Nanobody design against a Shewanella TfoX C-terminal domain-containing protein

The target was a TfoX C-terminal domain-containing protein from Shewanella.

Target sequence: MNVDKLPGLGPKSTLWLNKIDIVTKDDLEKVGPVLTMIRLEREGFNPGLNMLYALVGAVEGIHWQEVARSRKAELVLALDSARELDKLS

Starting nanobody, numbered sequentially along the chain: QLQLVESGGGLVQAGGSMRLSCAASGSVYYSLMGWHRQAPGKQRELVAAILEALTYYDDSVKGRFTISRDNTKNTVYLQMNSLKVEDTAVYYCARLESYSFGADIYWGQGTQVTVSS

Here is the predicted structure of the unmutated complex.
Amino acid sequence: MNVDKLPGLGPKSTLWLNKIDIVTKDDLEKVGPVLTMIRLEREGFNPGLNMLYALVGAVEGIHWQEVARSRKAELVLALDSARELDKLS
Amino acid sequence: QLQLVESGGGLVQAGGSMRLSCAASGSVYYSLMGWHRQAPGKQRELVAAILEALTYYDDSVKGRFTISRDNTKNTVYLQMNSLKVEDTAVYYCARLESYSFGADIYWGQGTQVTVSS
């Protein structure tokens, strides 16, 4: 399924994801939502936390607003951890 | 509370291979997970870490060890190839808050790996 068909991902999100070679849900699942955020930042985009919530929601089949409400602390920690780990790699 | 159980250690000849497993009581997909080791009389050291598809390896194990995960089993693995006597240690799985080892670090009892010449 192409990412443009996933709930919570609009035309802007689709263009950004396609720029980093994430075209399908399978591509997104193989990379992972958190690492996808890191790649978007490296490409020069400025994705906000709503983008992360939408990516997680698209993978898990959950509305991004529910992700934001229930998973924010976990995902903020994951994003910070990924940035630190990425510096070492 | 997250529970981590390491397994798969034992005795192996130098040049051999072994896979360690770390079973978690809940999802760790969005967690920074690491394998550490501690040889007798030495400090515990980070060997490998994983978060989603992003991985890290200590220089002493690059090309020989592979960290991976199975999200359906909430399990993290360490595949160890081309083992050396110097790899002898107790291996620990941990959840890390960041590379700097924040407040949510939890260690299991560890699993012994012994590499004989």

All structures and outcomes here are computed predictions, untested by experiment.

Step 1. The replacements Ile50→Val and Tyr56→Trp, both in the binder's CDR2, left the modelled interaction about as strong as before. Neither Ile nor Val at position 50 made steady contact with the target. Trp56 lay against target Leu85 and Leu88 just as Tyr56 had, suggesting that either aromatic ring could cover these leucines. Binder Tyr99 also picked up a contact with target Glu84, with no net benefit. The starting design remained the current lead.

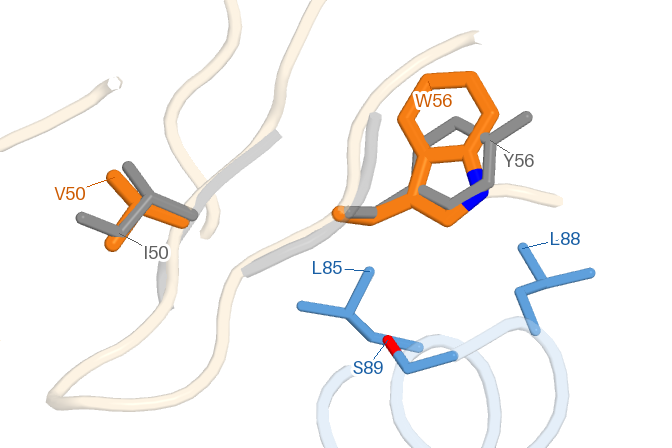
Tyr56→Trp and Ile50→Val with target Leu85, Leu88 and Ser89, showing old side chains in gray, new ones in orange and target residues in blue. Each close-up shows one of several predicted models, with close polar atoms joined by dashes; the discussion ignores those that don't recur across predictions.

Step 2. Tyr99→Asp in CDR3 was computed to be strongly unfavorable. Tyr99 had no steady target contact in the current lead, and the variant could not be placed reliably on the target, so the contacts did not explain the loss. One possibility is that the new carboxylate was repelled by acidic target residues such as Glu84. Tyr99 was kept.

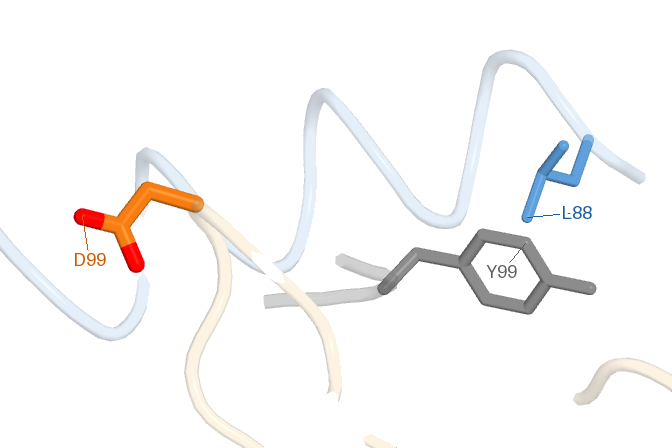
Tyr99→Asp, with the variant overlaid on the earlier design's pose and target Leu88 drawn.

Step 3. With Glu97→Leu in CDR3, the modelled interaction got stronger. Glu97 had rested against target Leu77; Leu97 kept that contact and added a hydrogen bond from its backbone to target Ser81. A nonpolar side chain probably suited the target leucine better than a carboxylate, which is costly to shield from water. This variant became the current lead.

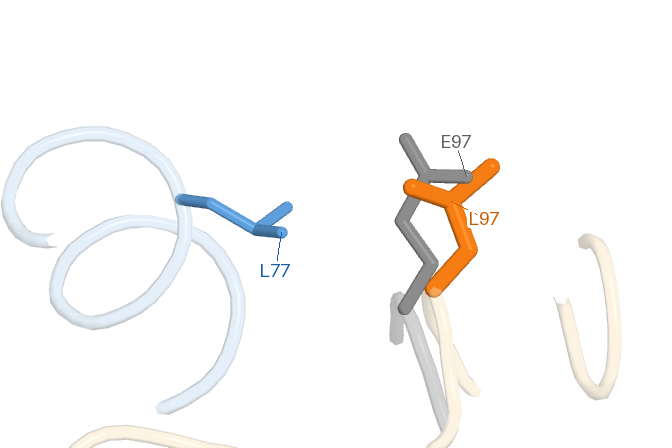
Glu97→Leu beside target Leu77.

Step 4. A variant combining Leu51→His and Tyr56→Trp in CDR2 was expected to be a much weaker binder. Leu51 had nestled among target Val34, Ala78, Ser81 and Ala82, and Tyr56 against target Leu85 and Leu88, but the variant gave no dependable bound structure. Since Trp56 had been tolerated in step 1, suspicion fell on the polar histidine in a largely nonpolar site, although it was not tried alone. Neither replacement was kept.

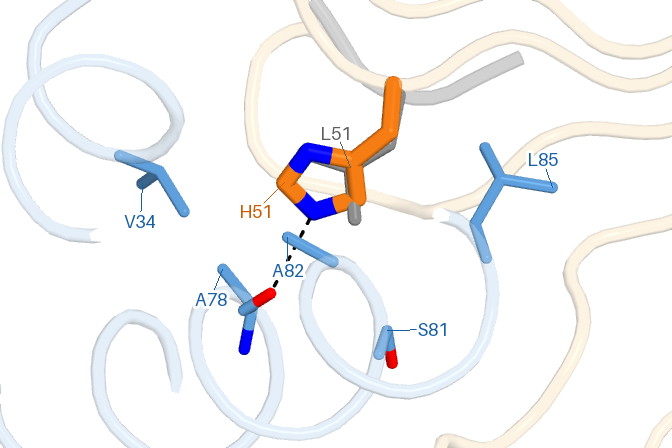
Leu51→His among target Val34, Ala78, Ser81, Ala82 and Leu85.

Step 5. Tyr29→Phe in CDR1 made no appreciable difference to the modelled interaction. Tyr29 had only grazed target Glu29, Gly32 and Pro33, and Phe29 made no lasting contact. The hydroxyl apparently contributed little at this edge of the interface, and the current lead stayed as it was.

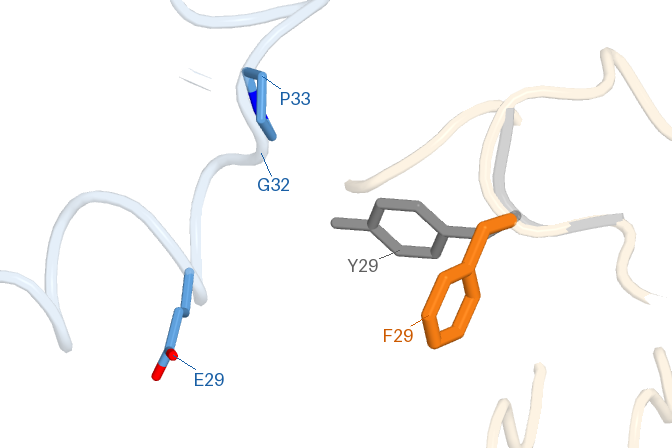
Tyr29→Phe with target Glu29, Gly32 and Pro33.

Step 6. The CDR3 replacement Leu97→Ala weakened the modelled interaction. Ala97 preserved the backbone hydrogen bond to target Ser81 but no longer reached target Leu77. Together with step 3, this suggested that the position benefited from a side chain both nonpolar and long enough to meet that leucine. Leu97 was retained.

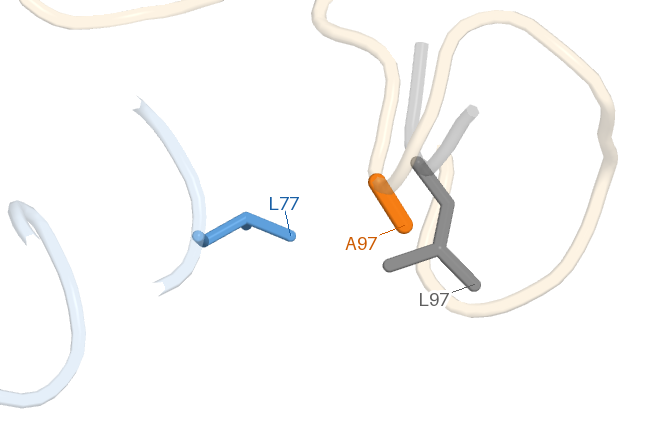
Leu97→Ala with target Leu77.

Step 7. Tyr30→Trp in CDR1 was computed to be highly unfavorable. Tyr30 had occupied a site lined by target Pro33, Val34, Val56, Glu74 and Leu75, whereas no trustworthy arrangement of the complex emerged with Trp30. The fused rings of tryptophan may have been too bulky for a site that accommodated a single ring. The replacement was dropped.

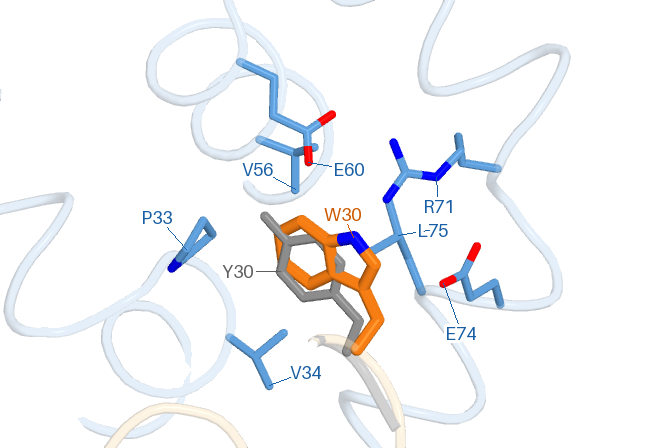
Tyr30→Trp with target Pro33, Val34, Val56, Glu60, Arg71, Glu74 and Leu75.

Step 8. After Leu51→Phe in CDR2, the modelled interaction got much weaker. Phe51 still touched target Val34, Ala78 and Ala82 but lost target Ser81. Other contacts went too: binder Tyr30 with target Glu74, binder Glu52 with target Pro33, and binder Leu54 with target Ala82. The larger, rigid ring probably fitted poorly against the small residues of this target helix and displaced its neighbors. Leu51 stayed.

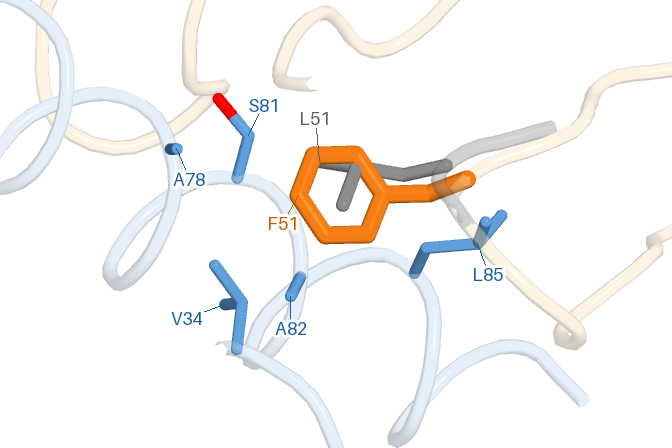
Leu51→Phe among target Val34, Ala78, Ser81, Ala82 and Leu85.

Step 9. Tyr30→Asp in CDR1 gave a design expected to be a far weaker binder. The ring's contacts with target Pro33, Val34, Val56, Glu74 and Leu75 had no counterpart to inspect, because the variant's placement was too uncertain. A short, charged side chain would plausibly leave the nonpolar surface uncovered while bringing negative charge toward target Glu60 and Glu74. The current lead was unchanged.

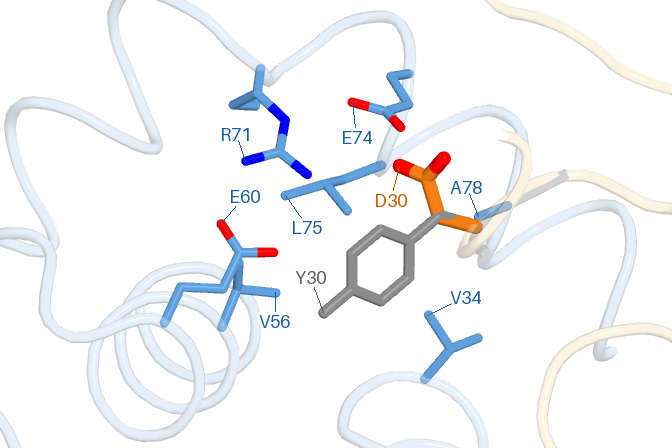
Tyr30→Asp, superimposed on the earlier design's pose, with target Val34, Val56, Glu60, Arg71, Glu74, Leu75 and Ala78.

Step 10. Together, Leu32→Asn in CDR1 and Ser100→Asp in CDR3 were computed to be very unfavorable. Leu32 had lain against target Ser81 and Leu85, while Ser100 had no steady partner; the variant had no well-defined position on the target. Asn32 may have sacrificed nonpolar contact with target Leu85, or Asp100 may have been repelled by the acidic residues of that helix. The two effects could not be separated, and both replacements were discarded.

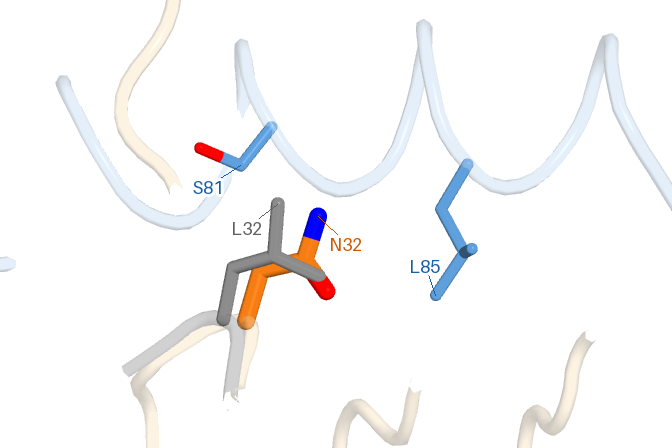
Leu32→Asn with target Ser81 and Leu85.

Step 11. Glu52→Tyr in CDR2 made the modelled interaction far weaker. Glu52 had sat against target Gly32, Pro33 and Val34 and hydrogen-bonded to the backbone of target Val34 and Leu35. No reliable complex was obtained with Tyr52. Backbone NH groups at the start of a helix, as here, are natural partners for a carboxylate, and tyrosine probably could not take over this capping role. Glu52 was kept.

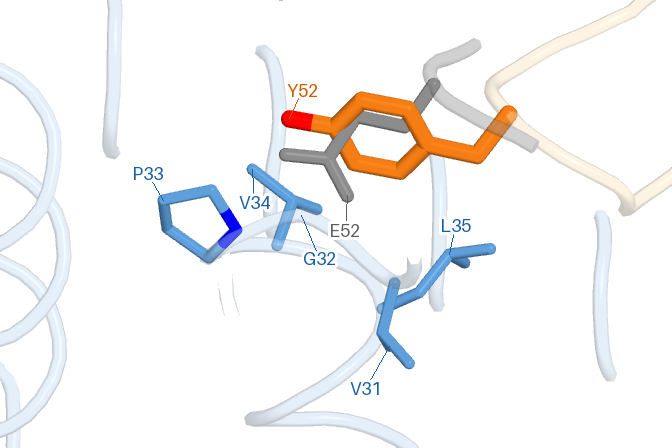
Glu52→Tyr with target Val31, Gly32, Pro33, Val34 and Leu35.

Step 12. The pair Ala53→Ile in CDR2 and Ser98→Tyr in CDR3 was computed to be roughly neutral. Ile53 settled against target Lys30, Val31 and Leu35, which Ala53 had only brushed. Whereas Ser98 had scarcely reached target Glu84, Tyr98 contacted both it and target Ser81, and made a backbone hydrogen bond to the serine. Binder Tyr99 gained target Leu77, while binder Leu54 lost target Ala82. The broader contact brought no predicted advantage, so neither replacement was carried forward.

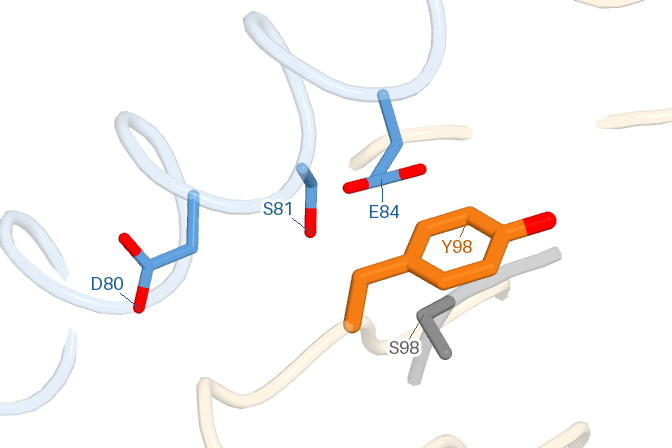
Ser98→Tyr with target Asp80, Ser81 and Glu84.

Step 13. With Ala53→Ile alone, the design was expected to be a weaker binder. Ile53 turned alanine's glancing contacts with target Val31 and Leu35 into firm ones, but binder Tyr30 lost its contact with target Val34. The branched side chain may have gained peripheral contact at the expense of the central fit. The comparison also suggested that Tyr98 had offset a cost of Ile53 in step 12. Ala53 remained.

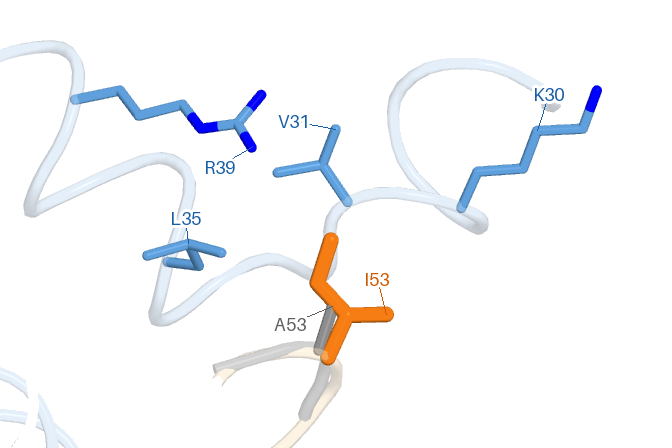
Ala53→Ile with target Lys30, Val31, Leu35 and Arg39.

Step 14. Ser98→Pro in CDR3 was computed to be favorable. In place of serine's faint contact with target Glu84, Pro98 rested on target Leu77, Asp80 and Ser81, along one face of a helix. Its compact ring probably fitted that surface well, and proline's restricted backbone may also have steadied the loop. This design, carrying Leu97 and Pro98, became the current lead.

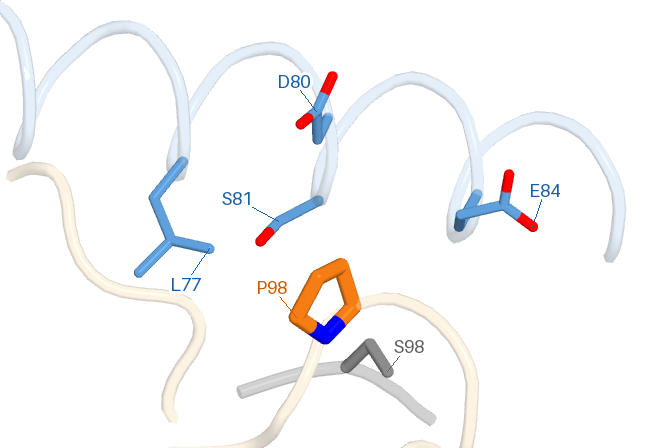
Ser98→Pro with target Leu77, Asp80, Ser81 and Glu84.

Step 15. When Tyr30→Phe in CDR1 was combined with Ile105→Asp in CDR3, the modelled interaction got stronger. Phe30 touched the same target residues as Tyr30 (Pro33, Val34, Val56, Glu74 and Leu75), and position 105 had no steady contact before or after, so the contacts did not account for the gain. The hydrogen bond that Tyr30 made to target Glu60 in the starting design was already absent from the current lead, and removing an unpaired hydroxyl from a nonpolar site may have helped. An indirect effect of Asp105 was also possible, as neither replacement was tried alone. Both entered the current lead.

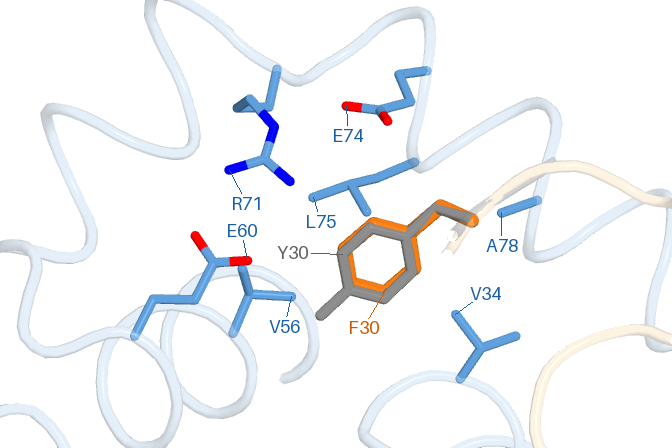
Tyr30→Phe with target Val34, Val56, Glu60, Arg71, Glu74, Leu75 and Ala78.

Step 16. Glu52→Tyr, now made in the updated lead, was again computed to be strongly unfavorable. Glu52 had contacted target Gly32 and Val34 and hydrogen-bonded to the backbone of target Val34 and Leu35; Tyr52 leaned on the latter pair without those bonds. Binder Phe30 exchanged target Pro33 for Ala78, binder Leu51 lost target Ala78, and binder Tyr56 lost target Leu85. These shifts supported the inference that the glutamate helped hold the whole interface in register. The replacement was not kept.

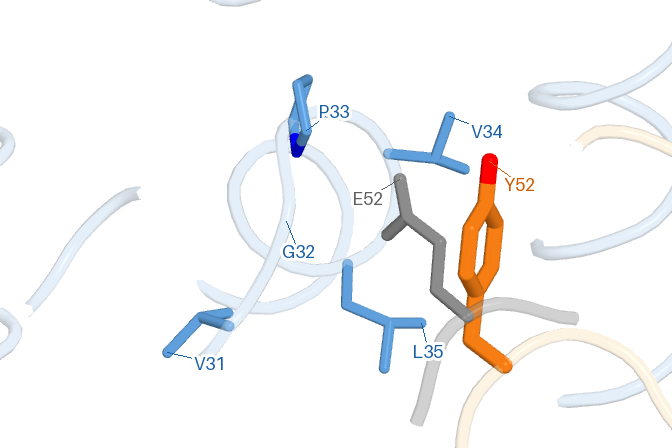
Glu52→Tyr alongside target Val31, Gly32, Pro33, Val34 and Leu35.

Step 17. Leu32→Val in CDR1 with Tyr99→Gly in CDR3 left the modelled interaction essentially unchanged. Val32 preserved leucine's contacts with target Ser81 and Leu85. Tyr99 had by now come to rest on target Glu84, and Gly99 made a backbone hydrogen bond to that residue instead. Binder Ala53 gained target Val31, while binder Leu51 lost target Ala78 and Ser81, and binder Leu54 lost target Ala82. Gains and losses may have cancelled, and the current lead was retained.

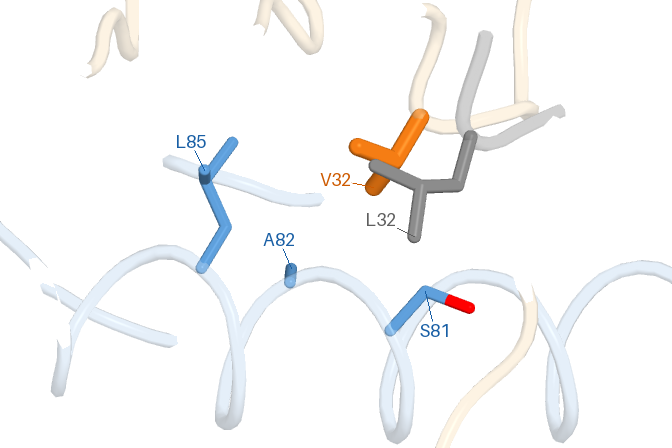
Leu32→Val with target Ser81, Ala82 and Leu85.

The best design was the one from step 15, carrying Tyr30→Phe, Glu97→Leu, Ser98→Pro and Ile105→Asp. It was expected to be a much stronger binder than the starting nanobody, and its interface was predicted with confidence.

Final sequence: QLQLVESGGGLVQAGGSMRLSCAASGSVYFSLMGWHRQAPGKQRELVAAILEALTYYDDSVKGRFTISRDNTKNTVYLQMNSLKVEDTAVYYCARLLPYSFGADDYWGQGTQVTVSS

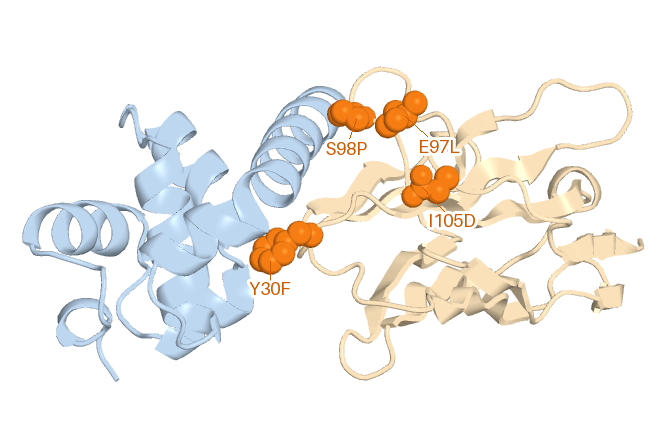
The whole final complex, with the target in pale blue, the binder in pale orange and the side chains that differ from the start as orange spheres.

For this target, the predictions favor closely fitted nonpolar side chains around a precise polar anchor. Binder position 30 is best served by a single aromatic ring, Phe in the final design, against target Pro33, Val34, Val56, Glu74 and Leu75. Binder position 51 favors leucine against target Val34, Ala78, Ser81 and Ala82. The anchor is binder Glu52, which accepts hydrogen bonds from the backbone of target Val34 and Leu35.

Along the target's last helix, the predictions favor mostly nonpolar cover. Binder Leu32, Leu54, Tyr56 and Phe101 surround target Leu85, although positions 54 and 101 were never varied; Val32 and Trp56 were each tolerated within a paired replacement. In CDR3, Pro98 fits against target Leu77 and Ser81, and Tyr99 meets target Glu84. Leucine is preferred to glutamate or alanine at binder position 97, even though it was not among the steady contacts of the final complex.

The predictions argue against Trp or Asp at binder position 30, Phe and probably His at 51, Tyr at 52, Ile alone at 53, Asp at 99, and Asn32 combined with Asp100. Overall, they favor preserving the fit of binder positions 30, 51 and 52 and refining CDR3 over adding bulk simply to touch more of the target.